# Editing a minibinder against a GIY-YIG domain-containing protein

The target was a GIY-YIG domain-containing protein from the Patescibacteria group.

Target sequence: MPRILTWSSLQLLESSIIDNLPQEAGVYRLSYKSADGPYYVFYVGQADNIRERLTQHLNGINTNPCVTTYIKNLKCYFVYTLIAESNLRKDIERTNYDHFKPKCNVQMPAGNFIDINYN

Starting binder sequence: SEEELQEYLNAELAIAEDFANGPFGGYSKKQRKTLKKIIKLLKKARDGDATDEEYAELDRLWAEFWKSVREDQ

Here is the predicted structure of the unmutated complex.
């Protein structure tokens, strides 16, 4: 039976939205919308402070060139789930990586696979 | 720095090759033709062989590609 996580709705990656996020630990995904309708996840991450981390990505701070290129050139979106426990965040990050195969995660995250919901 | 330039070029090459050859649908014939030109110039730049004119052409091709992709959004 999968672990049931509370994922946010899909939100536009912009400062007005990010500034309203809680300053809490969590796991997130970055995506862009294709012309054909689906959203493509290009990066998965986890952080001690999701507001701070998403602000960094939006501004190209401590962010790899692949992620920066997508955010600079395309309208991008995010979802997140708040997870206080560090090891669980690493497991969810790894599981997101295995599921979405995001192009901008050049290294496999350290966590273990766990069975989760994605929405 | 040279390390930063190589990291940047490798990231752009990975993106260009993924769009050109990957499973993301929706690529037009024009978009794929532009990506092939981008890939060729990126490889030349990574090898240290790109001229200033070729970097300018690379910038123009990326702008054309991203404009096309944004119009599809």
């Amino acid at each position: 039976m999968p672990r049931i996580l509370t994922w946010s709705s899909l939100q536009l990656l912009e400062s007005s939205i990010i500034d309203n996020l809680p300053q809490e630990a969590g796991v997130y995904r970055l995506s862009y919308k294709s012309a054909d309708g689906p959203y493509y996840v290009f990066y998965v991450g986890q952080a001690d402070n999701i507001r701070e981390r998403l602000t960094q990505h939006l501004n190209g701070i401590n962010t790899n060139p692949c992620v920066t290129t997508y955010i600079k050139n395309l309208k991008c979106y995010f979802v997140y789930t708040l997870i206080a426990e560090s090891n669980l965040r690493k497991d969810i990050e790894r599981t997101n990586y295995d599921h979405f195969k995001p192009k901008c995660n050049v290294q496999m995250p350290a966590g273990n696979f766990i069975d989760i919901n994605y929405n | 720095s040279e390390e930063e330039l190589q990291e940047y070029l490798n990231a752009e090459l990975a993106i260009a090759e993924d769009f050109a050859n990957g499973p993301f649908g929706g690529y037009s014939k024009k978009q794929r033709k532009t990506l092939k030109k981008i890939i060729k110039l990126l490889k030349k730049a990574r090898d240290g062989d790109a001229t200033d004119e070729e970097y300018a052409e690379l910038d123009r091709l990326w702008a054309e590609f991203w404009k096309s992709v944004r119009e599809d959004q």

None of these binders was made or tested; all structures and binding effects are predictions.

## Design 1: W to M at position 66, Q to V at position 73

In the starting binder, the first template, W66 in helix 3 lay against target N73 and L74. The binder's terminal Q73 touched target L74 and K75 and hydrogen-bonded to the backbone of K33 and K75. The modelled interface deteriorated, and the binder could not be placed reliably. Losing either the broad ring or the amide could have been responsible.

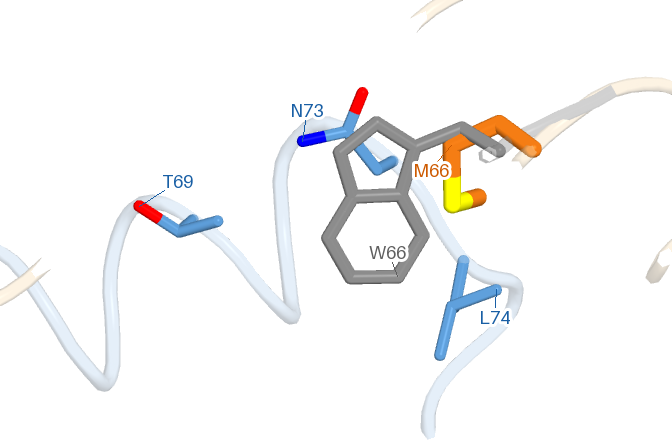
W to M at position 66, overlaid on the earlier pose near target T69, N73 and L74, with the old side chain gray, the new one orange and target residues blue. These views use one predicted model apiece and draw its polar contacts as dashes; the description keeps to bonds found in a majority of the models.

## Design 2: I to W at position 15, R to W at position 70

Binder I15 in helix 1 nestled against target C66, T69 and Y70, while R70 in helix 3 hydrogen-bonded to the backbone of target N73. Predicted affinity was lower, with no dependable pose. The bulky rings may have crowded the interface.

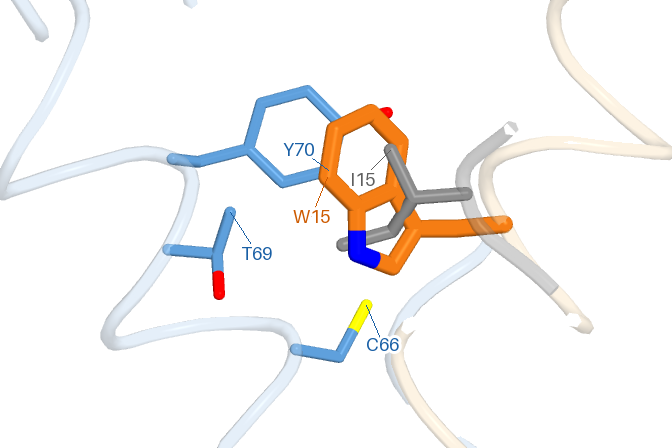
I to W at position 15, overlaid on the earlier pose near target C66, T69 and Y70.

## Design 3: F to Y at position 19

Binder F19 in helix 1 rested against target Y32 and Y70. This single edit was computed to be unfavorable and left the pose uncertain. Tyrosine adds only a hydroxyl, so the site probably lacked room or a hydrogen-bonding partner for it.

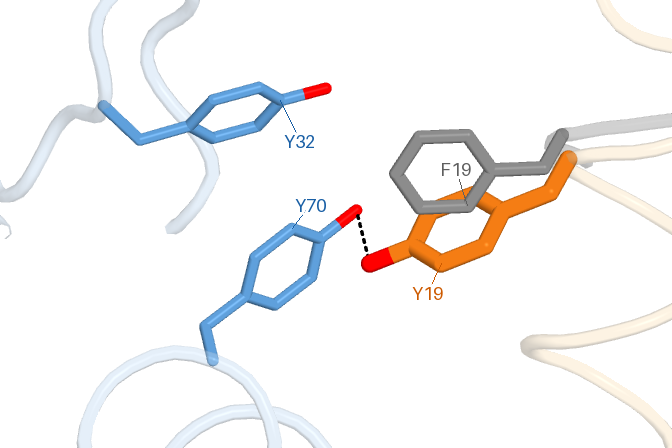
F to Y at position 19, with target Y32 and Y70.

## Design 4: G to R at position 22, Q to V at position 73

Binder G22, in a loop, had no lasting target contact; Q73 bonded to the backbone of target K33 and K75. The modelled interface improved greatly, and this became the template.

R22 lay against target Y40 and hydrogen-bonded to Y32, as did binder D18. Binder V73 touched target A35, while binder F24, V69 and R70 lost packing. Arginine's reach toward the tyrosines plausibly helped, although neither edit was isolated.

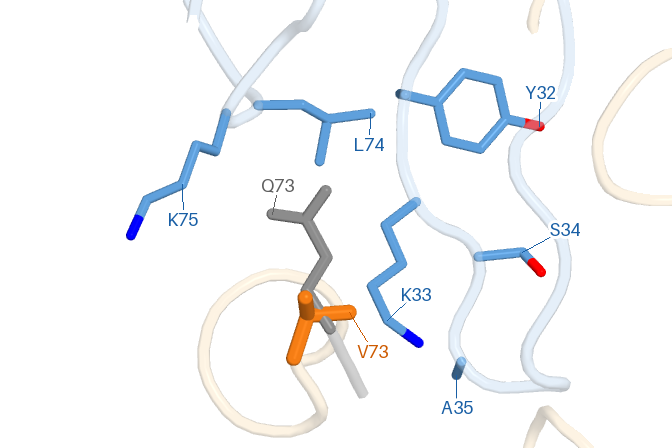
Q to V at position 73, with target Y32, K33, S34, A35, L74 and K75.

## Design 5: Y to K at position 8, V to Q at position 73

Binder Y8 in helix 1 leaned on target P65, and V73 on target A35. Predicted affinity was higher, and both edits were carried forward.

K8 only grazed target P65. The restored Q73 again met target L74 and K75, bonding to the K75 backbone, and binder V69 and R70 regained their packing. Glutamine may have anchored the end of helix 3, though K8 could also have contributed.

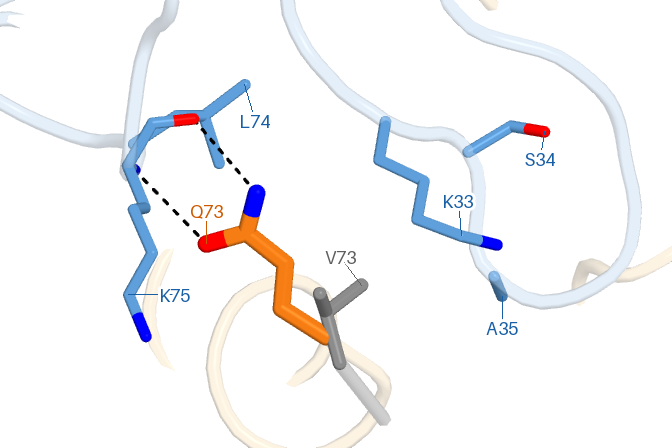
V to Q at position 73, with target K33, S34, A35, L74 and K75.

## Design 6: E to M at position 7, R to Y at position 70

Binder E7 in helix 1 touched target P65, and R70 bonded to the backbone of target N73. Predicted binding was sharply reduced, and no trustworthy pose emerged. As in design 2, a ring may have substituted poorly for flexible arginine, but both designs carried another edit.

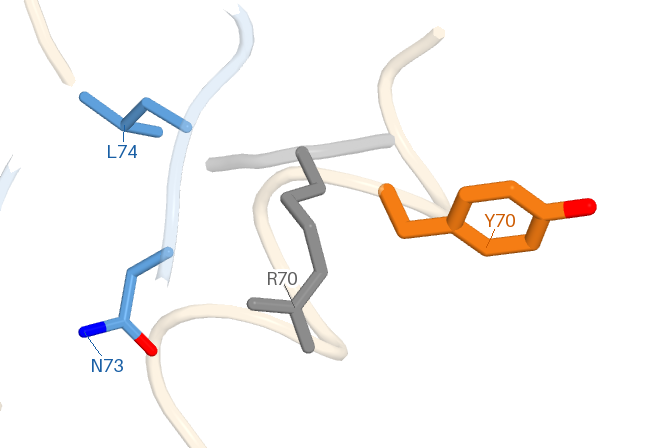
R to Y at position 70, overlaid on the earlier pose near target N73 and L74.

## Design 7: E to L at position 7, W to T at position 66

Binder E7 contacted target P65, while W66 covered target N73 and L74. The design was far inferior by the score and had no reliable placement. Threonine was probably too small to replace the ring, though leucine's effect could not be separated.

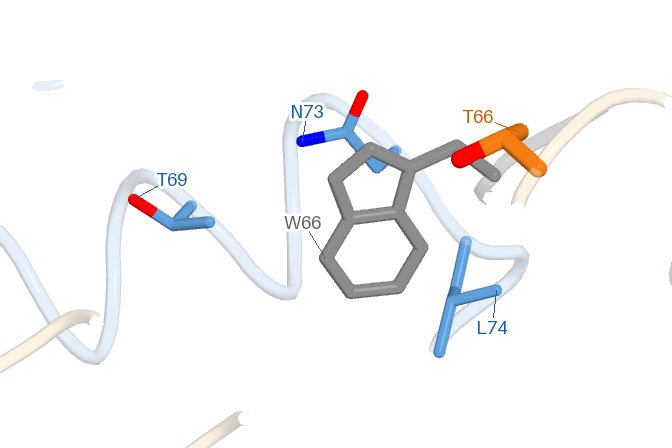
W to T at position 66, overlaid on the earlier pose near target T69, N73 and L74.

## Design 8: F to Y at position 19, Q to D at position 73

Binder F19 met target Y32 and Y70, and Q73 bonded to the backbone of target K75. The modelled interface deteriorated severely, leaving the pose unresolved. Tyrosine had already been unfavorable alone, and the shorter aspartate may have compounded the loss.

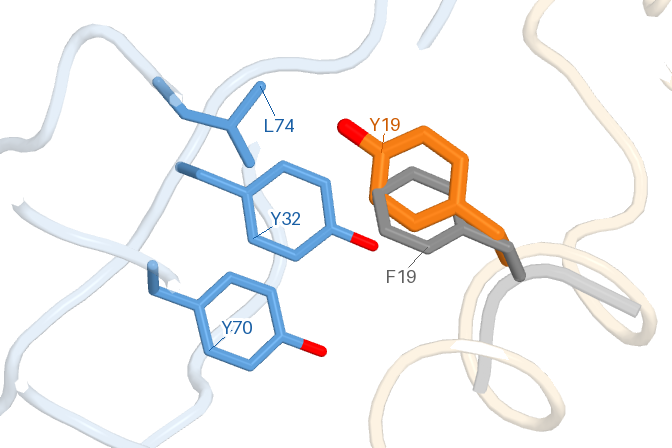
F to Y at position 19, with target Y32, Y70 and L74.

## Design 9: P to E at position 23, Q to E at position 73

Binder P23, in the loop, brushed target Y40; Q73 lay along target L74 and K75. Predicted binding was reduced. E23 found no stable partner, E73 kept only marginal contact, and binder R70 lost its packing against target N73. Unlike glutamine, glutamate cannot donate a side-chain hydrogen bond, which may explain the missing backbone bond. Removing proline may also have loosened the loop.

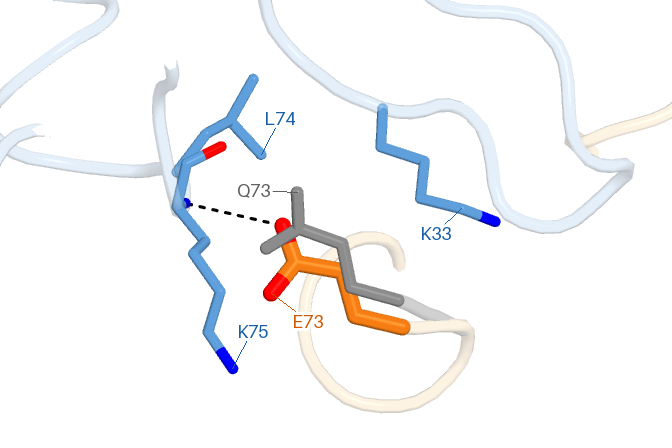
Q to E at position 73, with target K33, L74 and K75.

## Design 10: K to W at position 8, A to I at position 14

In helix 1, binder K8 skimmed target P65 and A14 skimmed target K103. Predicted binding was essentially unchanged, so the template stayed. W8 reached target P65 and T68, and I14 packed against K103, but the added contact brought no evident net benefit.

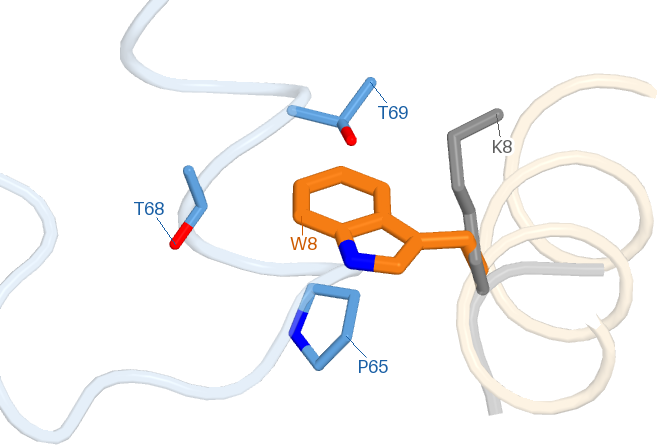
K to W at position 8, with target P65, T68 and T69.

## Design 11: D to L at position 18, R to W at position 22

Binder D18 in helix 1 hydrogen-bonded to target Y32 and Y70 and touched K103. Binder R22 bonded to target Y32 and contacted S34 and Y40. The pair of edits was computed to be strongly unfavorable, with no credible pose. Leucine cannot hydrogen-bond to tyrosine hydroxyls and tryptophan lacks arginine's flexibility, so the polar network probably broke down.

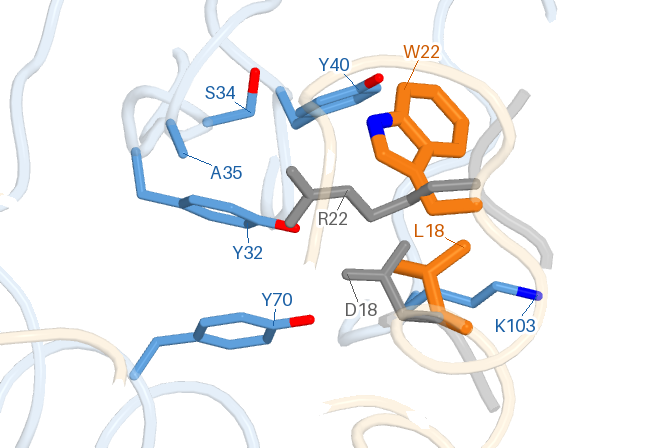
R to W at position 22 and D to L at position 18, overlaid on the earlier pose near target Y32, S34, A35, Y40, Y70 and K103.

## Design 12: I to F at position 15, F to P at position 19

Binder I15 sat against target C66, T69 and Y70, and F19 against Y32 and Y70. Predicted affinity was much lower, and the pose shifted. F15 kept isoleucine's partners and added target K103, but P19 made no persistent contact. Binder E7, A11 and D18 also lost interactions. Proline may have distorted helix 1 as well as removing the ring.

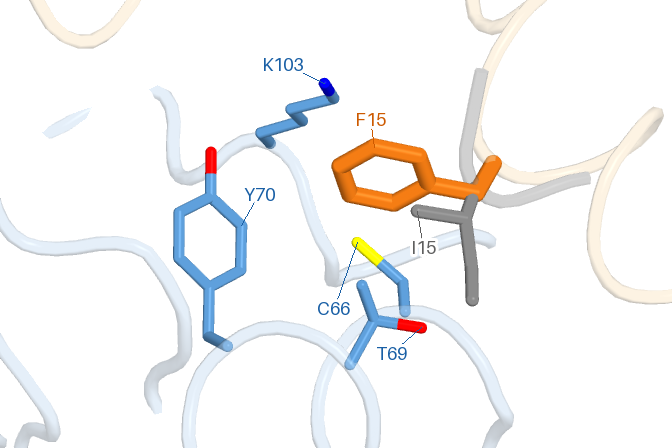
I to F at position 15, with the old binder overlaid on the new pose near target C66, T69, Y70 and K103.

## Design 13: F to Y at position 24, G to F at position 26

In the loop, binder F24 touched target P38, and G26 lightly met A35 and D36. The design was inferior by the score. F26 gained contact with target S34 and Y40, while Y24 had no steady partner. The loop may have needed glycine's backbone freedom, though the contacts did not settle the cause.

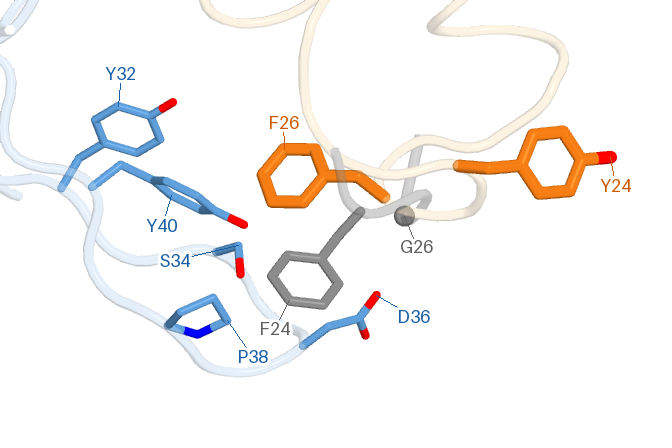
G to F at position 26 and F to Y at position 24, with target Y32, S34, D36, P38 and Y40.

## Design 14: A to I at position 14, N to E at position 21

Binder A14 grazed target K103, and N21, also in helix 1, had no consistent contact. Predicted binding improved, making this the template.

I14 packed against target K103, E21 formed a salt bridge with it, and binder F19 gained target L74. Lysine offers both a nonpolar stem and a charged tip, which suited this pair. Since design 10 included I14 without a gain, E21 was the likelier contributor, but it was not tried alone.

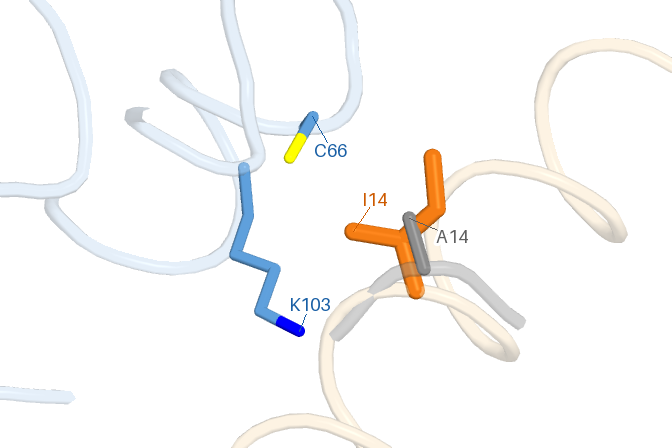
A to I at position 14, with target C66 and K103.

## Design 15: F to Y at position 19, Q to Y at position 73

Binder F19 contacted target Y32, Y70 and L74, while Q73 held target L74 and K75. The modelled interface deteriorated, and the binder adopted a different pose. Y19 only brushed target P65 and T69. Binder Y73 lay against target T63, N64 and P65, bonding to the T63 backbone. These contacts apparently did not compensate for the original ones.

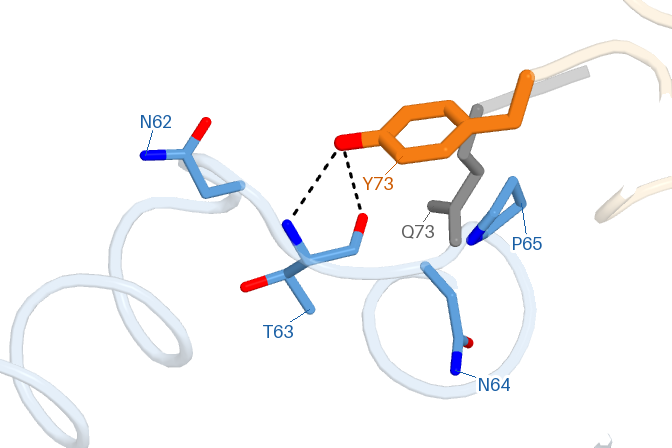
Q to Y at position 73, with the old binder overlaid on the new pose near target N62, T63, N64 and P65.

## Design 16: E to R at position 7, R to H at position 22

Binder E7 touched target P65, and R22 lay against target Y40. Predicted affinity was lower. R7 lost regular contact, whereas H22 packed against target Y32 and Y40 and hydrogen-bonded to Y32. Histidine thus remained engaged, so the charge reversal at position 7 may have been costly; the edits were not separated.

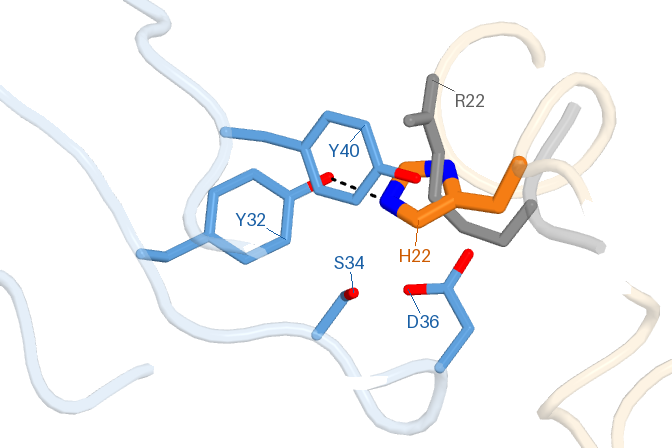
R to H at position 22, with target Y32, S34, D36 and Y40.

## Design 17: D to L at position 72

Binder D72, at the end of helix 3, rested against target A35. This edit was computed to be favorable and entered the template. L72 touched the same residue, so no new partner explained the gain. Leucine probably suited alanine's methyl group better than a carboxylate did, and may also have stabilized the helix.

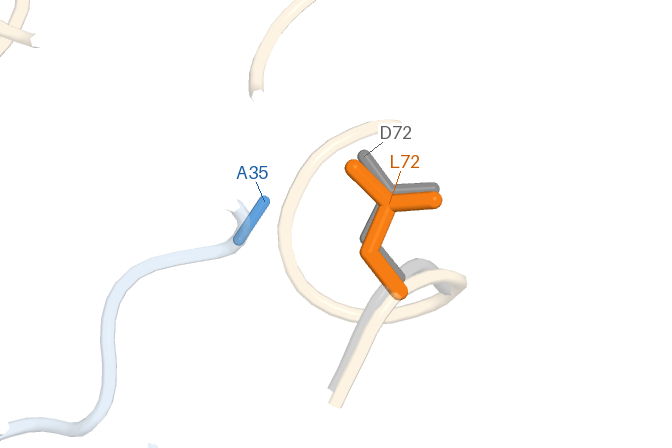
D to L at position 72, with target A35.

## Design 18: F to V at position 19, R to I at position 22

Binder F19 touched target Y32 and L74, and R22 both packed against and hydrogen-bonded to target Y40. Predicted binding fell steeply, with no convincing pose. Both shorter, branched replacements probably lacked reach, and isoleucine offered no side-chain hydrogen bond.

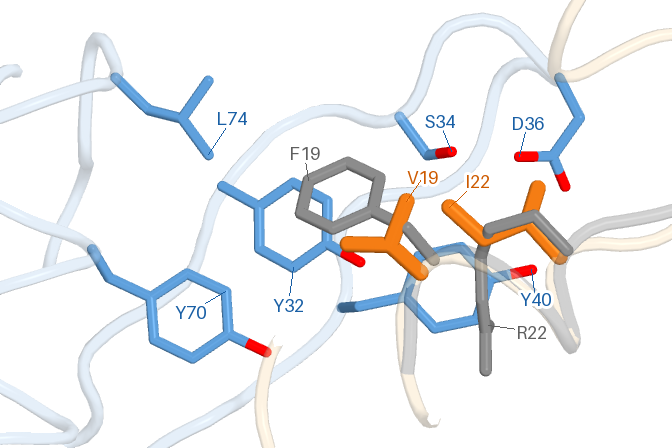
R to I at position 22 and F to V at position 19, overlaid on the earlier pose near target Y32, S34, D36, Y40, Y70 and L74.

## Design 19: W to R at position 66, Q to D at position 73

Binder W66 covered target N73 and L74, and Q73 bonded to the backbone of target K75. The design was markedly inferior by the score, and its pose moved.

R66 touched target N73 and K72, whose like charge probably repelled it. Binder D73 touched target K75 without the backbone bond. Binder D18, F19 and W62 gained interactions, but R22, P23 and Y27 in the loop lost some.

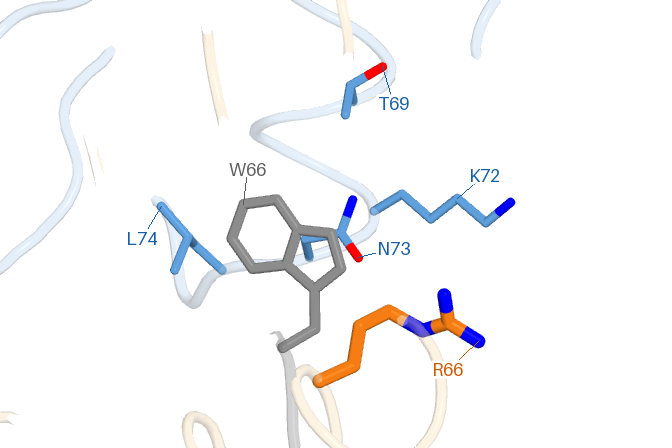
W to R at position 66, with target T69, K72, N73 and L74.

## What the target wants from a binder

Design 17 was best overall, with a confidently modelled interface far superior to the starting one. It differed from the start in carrying K8, I14, E21, R22 and L72.

Final binder sequence: SEEELQEKLNAELIIAEDFAERPFGGYSKKQRKTLKKIIKLLKKARDGDATDEEYAELDRLWAEFWKSVRELQ

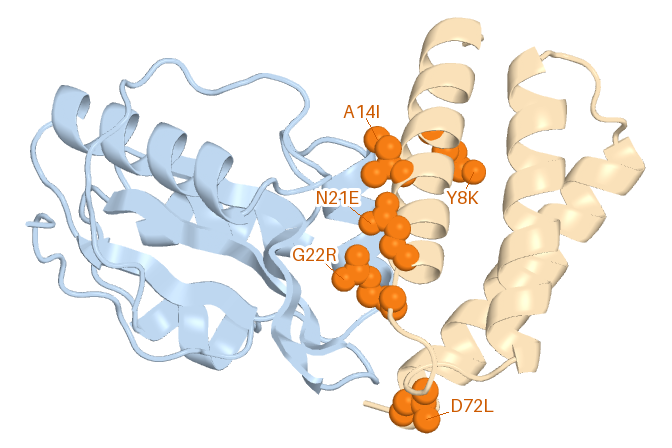
The final complex, with the target pale blue, the binder pale orange and side chains that differ from the start as orange spheres.

Along helix 1, the predictions favored compact nonpolar A11 and I15 against the target patch formed by P65, C66, T69 and Y70, with E7 beside target P65. They favored phenylalanine at binder position 19, against target Y32 and L74. Around this packing, binder D18 hydrogen-bonded to target Y32 and Y70, while I14 and E21 supplied a nonpolar surface and a negative charge for target K103.

In the loop, the predictions favored long, polar R22 at target Y40, supported by binder P23 at target D36 and Y27 at target S34 and A35. From helix 3 onward, they favored broad W66 and nonpolar V69 against target L74, and leucine at position 72 against target A35. Binder R70 and Q73 provided hydrogen bonds to the target backbone at N73 and K75.

The clearest thing to avoid was tyrosine at binder position 19, which was computed to be unfavorable even alone. Paired edits also argued, less conclusively, against rings at positions 15 and 70, acids at position 73, nonpolar replacements for D18 or R22, and replacing E7 or W66, especially with a positive charge near target K72.